The target is the bacterial RNA-binding protein YhbY.

Target sequence: MKLSSKQRKYLETLAHDLEPMVRIGKGGVTPTLIQSVIDNLKAQELVKVKILDNASVEKEDVADVLVEHADCTLVRIIGRVLILFRPKDEEKKRRIVLPADHEAD

Starting binder sequence: GREEEAAAIVREFVRRAQQIPEEDLLELLRGGAFFEFSKAYRAARRAGSDLLTDEDREIAERMLRAMRDELHQ

Computed backbone of the complex, before any changes:
Amino acid sequence: MKLSSKQRKYLETLAHDLEPMVRIGKGGVTPTLIQSVIDNLKAQELVKVKILDNASVEKEDVADVLVEHADCTLVRIIGRVLILFRPKDEEKKRRIVLPADHEAD
Amino acid sequence: GREEEAAAIVREFVRRAQQIPEEDLLELLRGGAFFEFSKAYRAARRAGSDLLTDEDREIAERMLRAMRDELHQ
Repeated sequence: MKLSSKQRKYLETLAHDLEPMVRIGKGGVTPTLIQSVIDNLKAQELVKVKILDNASVEKEDVADVLVEHADCTLVRIIGRVLILFRPKDEEKKRRIVLPADHEAD
Repeated sequence: GREEEAAAIVREFVRRAQQIPEEDLLELLRGGAFFEFSKAYRAARRAGSDLLTDEDREIAERMLRAMRDELHQ
């Protein structure tokens, strides 16, 4: 899914007050952790994942793996926090409505 | 460099896939090897040159797809 700059900013604003629901520590990124990310995305559509200081993983690698295997979009990386977005398949069930993409105005 | 190291990791995984039962290999992926393997495969493919044979790619993609299917049941 491609997000415009306006849409990314809107999602960042919504994410500002969210708590990280998934934390990556010494265990790194396992399939069990990825499943937790998937479950949270299915429930909330917008999820923060925090890479703890004791994790030995690179944030860009984590983002690439999660985008690929949790079927989500990277909104932004802020410090050691990844903001991930996956809208519900059924439009009527979506909690987050993205602003219209009118950058050319 | 990083791309050559990534290809070596993928080739080692493919070699093991030919030598041990698939269930044991999937258990390694469940235990933490999945992240390093997924990262290595992505880096090797991103290199633009073909550091992997077509057979290596096919086996690697099959195993990653099997793990993804488990994640999205």

All structures and binding outcomes described here are computed predictions, not measurements.

The first design changes S to H at binder position 38, in helix 3, where the serine hydrogen-bonds to target H69. The takeaway is that predicted binding deteriorates, and the starting sequence remains the working design. The variant cannot be placed reliably on the target, so loss of the serine's hydrogen bond is only a possible cause.

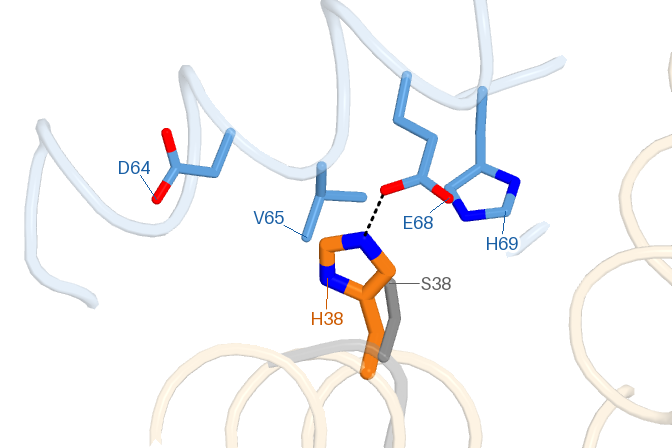
S38H near target D64, V65, E68 and H69, with the old side chain gray, the new one orange and target residues blue. In every panel, a dashed line is a polar contact in that particular model; a bond that most other predictions lack is treated as absent in the text.

The next design changes L to R at position 29, F to H at 35 and L to M at 71. L29, in helix 2, grazes target P31; F35, in helix 3, rests against target V29, V57, D61, V62 and V65; and L71, in the terminal loop, contacts target P31, I34 and Q35. This mutant looks like a large step backward in the prediction and is set aside. No dependable pose emerges. A polar histidine may suit the valine-rich patch poorly, though the effects cannot be separated.

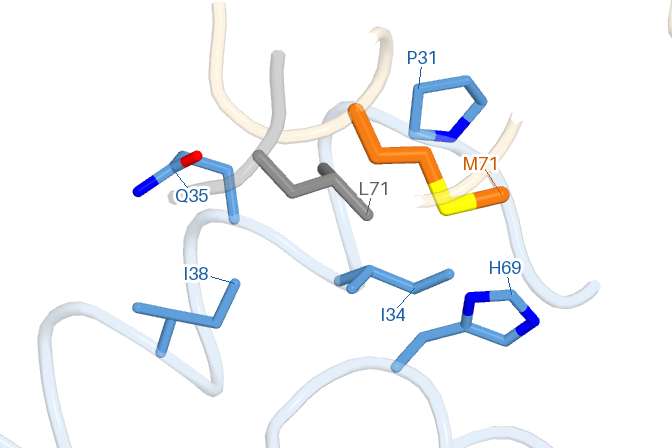
L71M beside target P31, I34, Q35, I38 and H69.

Changing M to A at position 67 shortens a helix 4 side chain that lies against target P31. Predicted affinity shows no real departure from the working design, which keeps M67. Alanine only brushes P31, binder R68 shifts from target D71 to H69, and binder L71 loses some contact. The methionine's packing therefore seems dispensable.

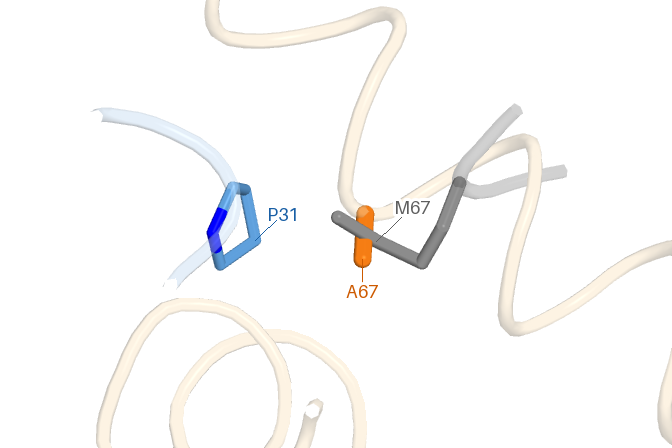
M67A beside target P31.

Another design changes F to K at position 35, R to K at 46 and H to Y at 72. F35 covers the target's valine patch, R46 in helix 3 forms a salt bridge with target D64, and loop residue H72 meets target I38, A70, D71 and the H69 backbone. Should the binder carry these changes, its affinity is expected to fall sharply, so none is kept. Its placement is uncertain, but burying a charged lysine among valines is a plausible cost.

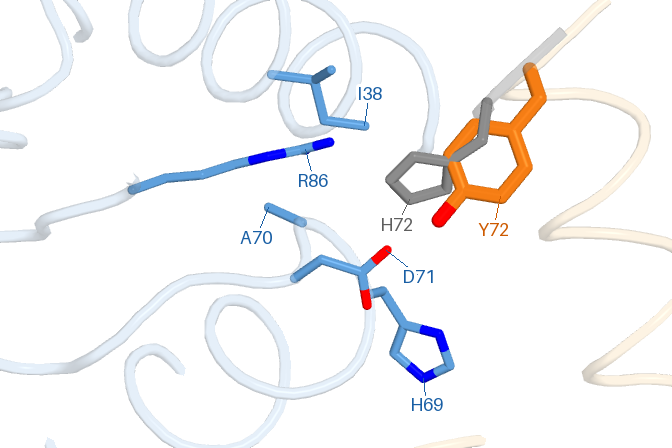
H72Y, laid onto the earlier design's pose, with target I38, H69, A70, D71 and R86.

The following design changes R to N at position 42, R to Y at 68 and H to M at 72. R42, in helix 3, lies against target D64 and pairs with E68; R68, in helix 4, pairs with target D71, which H72 also touches. If tested, this variant is predicted to come out behind the working design, and it is dropped. No reliable pose is available, although removing arginines that face acidic residues may weaken electrostatic attraction.

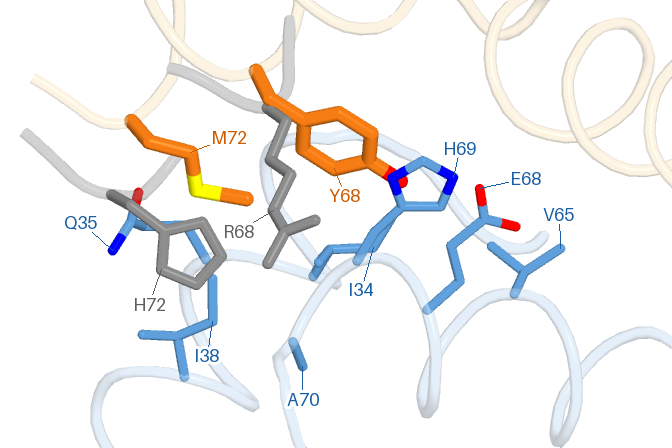
H72M and R68Y, laid onto the earlier design's pose, near target I38, E68, H69 and A70.

Next come P to E at position 21, S to W at 38 and M to F at 67. Loop residue P21 has no lasting target contact, S38 bonds to target H69, and M67 meets target P31. The upshot is that predicted binding holds steady, and the working design is unchanged. W38 lies across target D61, D64 and V65 and hydrogen-bonds to E68, while F67 still meets P31. These contacts may offset losses such as the salt bridge between binder K39 and target D61. Bulk alone thus seems unlikely to explain the earlier histidine result at 38.

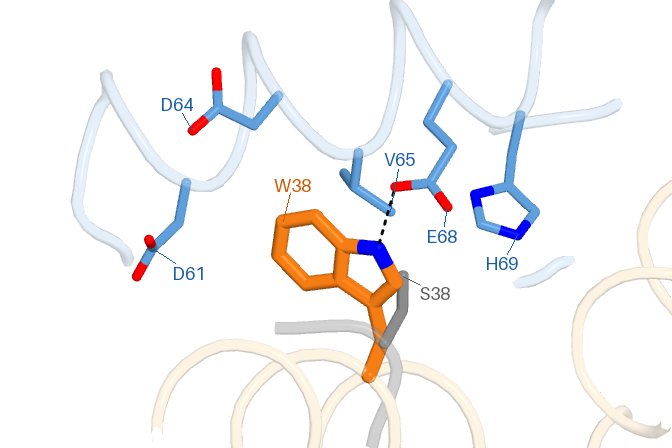
S38W among target D61, D64, V65, E68 and H69.

A further design changes R to E at position 45, E to H at 70 and H to N at 72. R45, in helix 3, has no persistent target partner, E70 in helix 4 grazes target Q35, and H72 sits against target I38, A70 and D71. In the prediction, this mutant looks like a large improvement, and it becomes the working design. E45 stays free of steady contact, H70 still grazes Q35, and N72 only brushes target I38 and R86. Binder R68 loses its salt bridge, and binder F34 its packing against target P31. These contacts do not explain the gain, and no single change can take the credit.

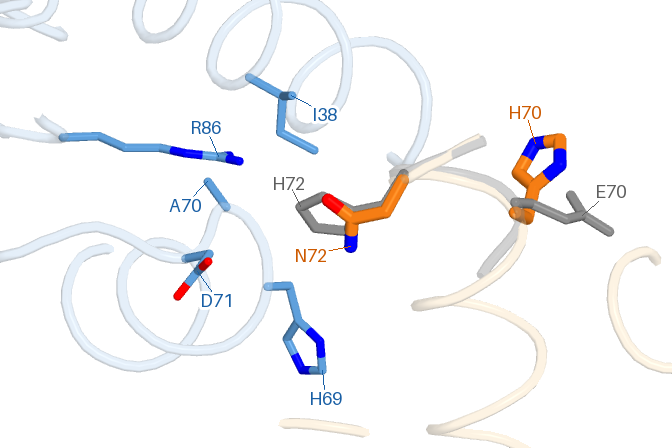
H72N and E70H with target I38, H69, A70, D71 and R86.

On this background, G to V at position 31 alters a loop residue that skims target V29, T30 and P31. Computed affinity shows a steep decline from the working design, so glycine stays. Valine finds no stable contact, although others appear elsewhere, including binder L64 against target H69. The loop may need a backbone conformation that glycine adopts easily and a branched residue resists.

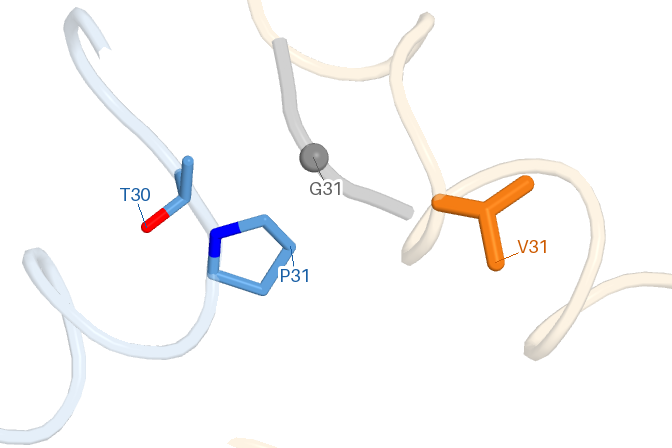
G31V beside target T30 and P31.

Changing L to E at position 29 puts a charge in helix 2, where leucine makes only glancing contact with target P31. Should the binder carry it, predicted affinity falls greatly, and L29 is retained. The complex has no trustworthy pose. Since the leucine contributes so little directly, it may instead support the binder's own fold.

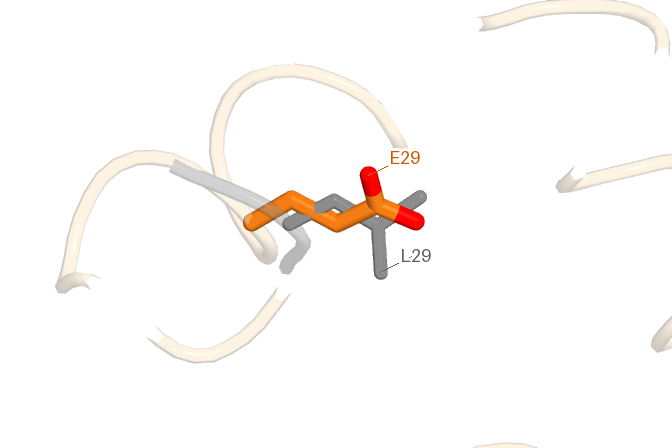
L29E, with no target residue close enough to be drawn.

The next design combines L to I at position 29, G to Q at 32 and K to M at 39. L29 grazes target P31, while in helix 3, G32 skims target V29 and T30 and K39 leans on target D61. The variant is modelled to associate far less readily than the working design and is discarded. I29 still grazes P31, Q32 hydrogen-bonds to the target G27 backbone, and M39 meets target D61 and V65, but binder S38 loses its bond to target H69. That loss, or strain around positions 29 to 32, may outweigh the additions.

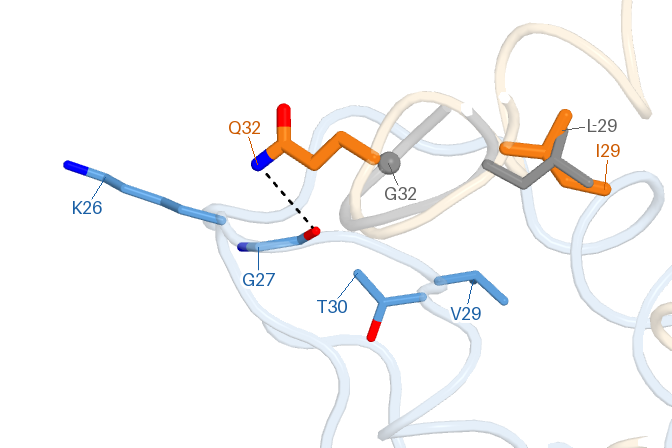
G32Q and L29I near target K26, G27, V29 and T30.

Another combination changes F to M at position 34, K to N at 39 and L to F at 64. F34, in helix 3, rests on target I34 and H69, K39 meets target D61, and L64 in helix 4 brushes H69. If tested, it is expected to finish far behind the working design, and it is not adopted. Yet M34 spreads over target V29, T30, P31, I34 and V65, N39 keeps D61, and F64 reaches target E68 and H69. Broader contact is evidently no guarantee; losing the ring at 34 or the charge at 39 may matter more.

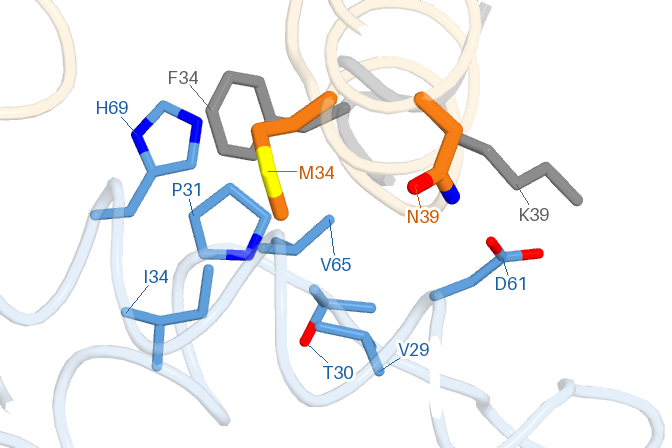
F34M and K39N with target V29, P31, I34, D61, V65 and H69.

Changing R to E at position 30 reverses the charge of a loop residue with no sustained target contact. Here the conclusion is that predicted binding improves, and E30 joins the working design. Glutamate likewise has no steady partner. Elsewhere, the backbone of binder N72 gains a hydrogen bond to target Q35, and binder L71 leaves target P31. An indirect effect on electrostatics or loop shape is possible, but the local contacts offer no explanation.

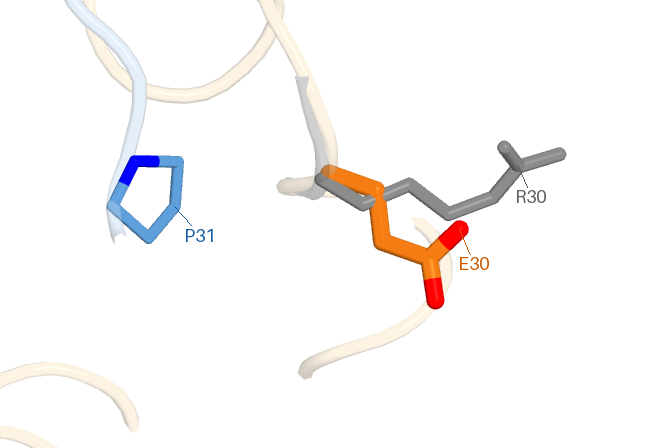
R30E near target P31.

The change of Q to E at position 73 affects the binder's terminal residue, which hydrogen-bonds to the backbone of target H69. This mutant looks like a step backward in the model, and Q73 stays. E73 holds no steady contact, and the bond from binder N72 to target Q35 disappears. A likely reason is that the glutamate side chain, unlike glutamine's amide, cannot donate a hydrogen bond to a backbone carbonyl.

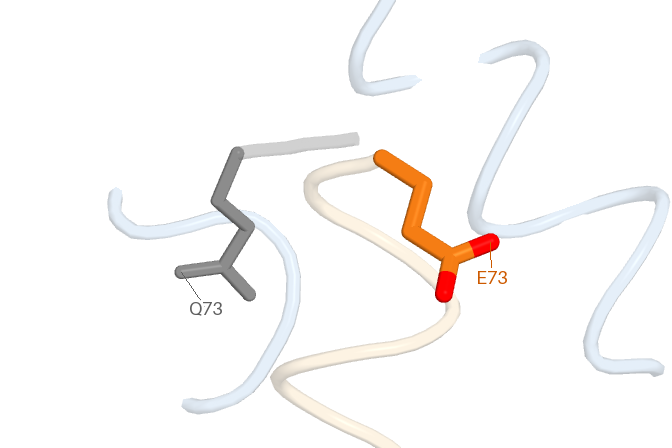
Q73E, with the old binder laid onto the new pose and no target residue close enough to be drawn.

Changing L to Y at position 71 replaces a loop side chain now nestled against target I34, Q35 and I38. Predicted affinity registers a large decline from the working design, which keeps leucine. The variant cannot be positioned with confidence, but tyrosine may be too large or too polar for this mostly aliphatic surface.

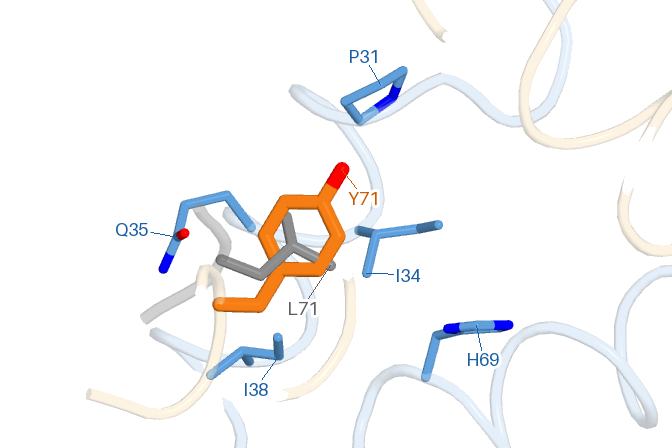
L71Y beside target P31, I34, Q35, I38 and H69.

A further design changes G to P at position 31, F to H at 35 and L to F at 71. G31 skims target V29 to P31, F35 covers the valine patch, and L71 meets target I34, Q35 and I38. With these changes, affinity is expected to fall steeply, and none is carried forward. No credible pose results. Each position has featured in an earlier large predicted loss, so a stiffened loop, a more polar ring and crowding at 71 are all candidate causes.

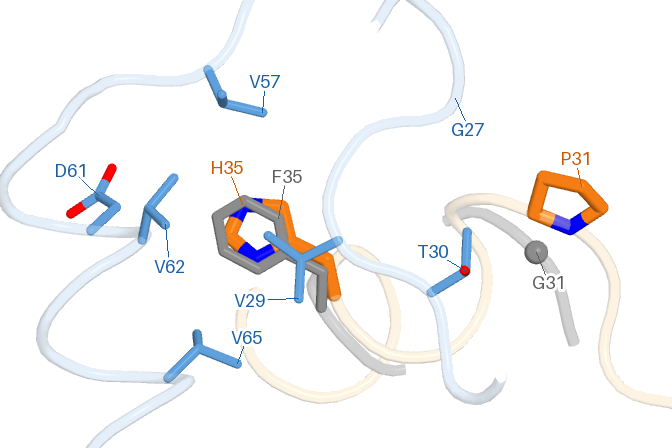
F35H and G31P with target V29, T30, V57, D61, V62 and V65.

Changing L to Y at position 29 places an aromatic ring where leucine lightly touches target P31. The variant is predicted to associate much less readily than the working design and is rejected. Y29 also just grazes P31, but distant contacts rearrange: binder L71 trades target I38 for P31, and binder R42 and N72 lose hydrogen bonds to target D64 and Q35, respectively. Together with the other substitutions here, this suggests that leucine's particular shape helps hold the binder's helices in position.

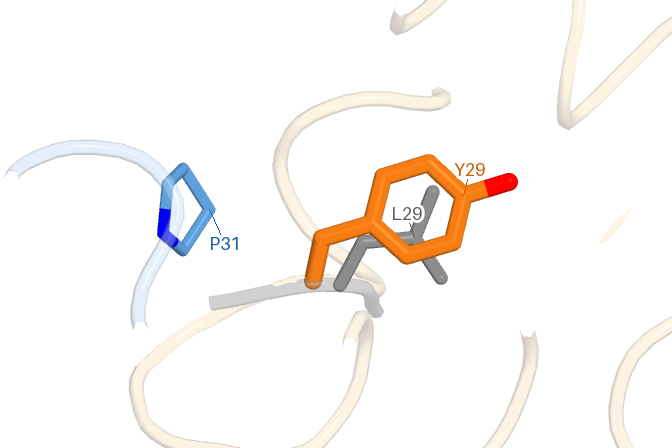
L29Y near target P31.

The best design overall carries R to E at positions 30 and 45, E to H at 70 and H to N at 72. It is predicted to bind far better than the starting sequence, and its interface is modelled with confidence.

Final binder sequence: GREEEAAAIVREFVRRAQQIPEEDLLELLEGGAFFEFSKAYRAAERAGSDLLTDEDREIAERMLRAMRDHLNQ

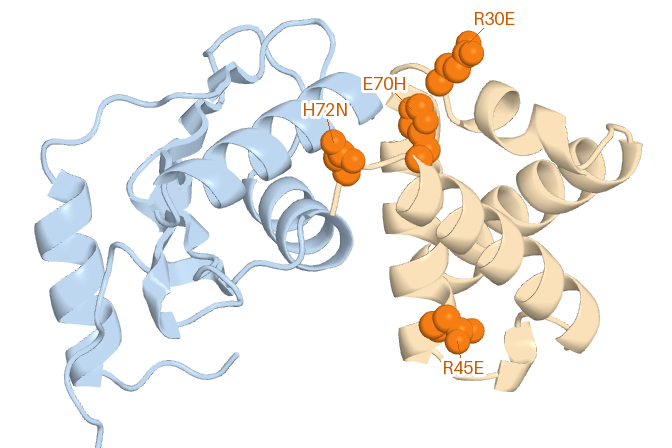
The whole final complex, with the target pale blue, the binder pale orange and side chains that differ from the start as orange spheres.

Against YhbY, the predictions favor a hydrophobic center on binder helix 3, with F34 against target I34 and H69 and F35 over target V29, V57, V62 and V65. Alongside it, basic K39, R42 and R46 pair with target D61, E68 and D64, respectively. Support for these five binder residues comes from their contacts and from combined changes only. S38 supplies a hydrogen bond to target H69; histidine there is disfavored, although tryptophan is tolerated in one combination.

At the binder's end, the predictions favor leucine at 71 against target I34, Q35 and I38, and a neutral amide at 73 for the target H69 backbone. Between them, N72 bonds through its backbone to target Q35 and K42, while nearby position 67 is permissive. Away from the main contacts, they favor keeping L29 and G31 and placing glutamate at 30, with E45, H70 and N72 supported only as a group. They argue against polar replacements for F35, aromatic rings at 71, negative charge at 29 or 73, and judging a design by how extensive its contacts appear.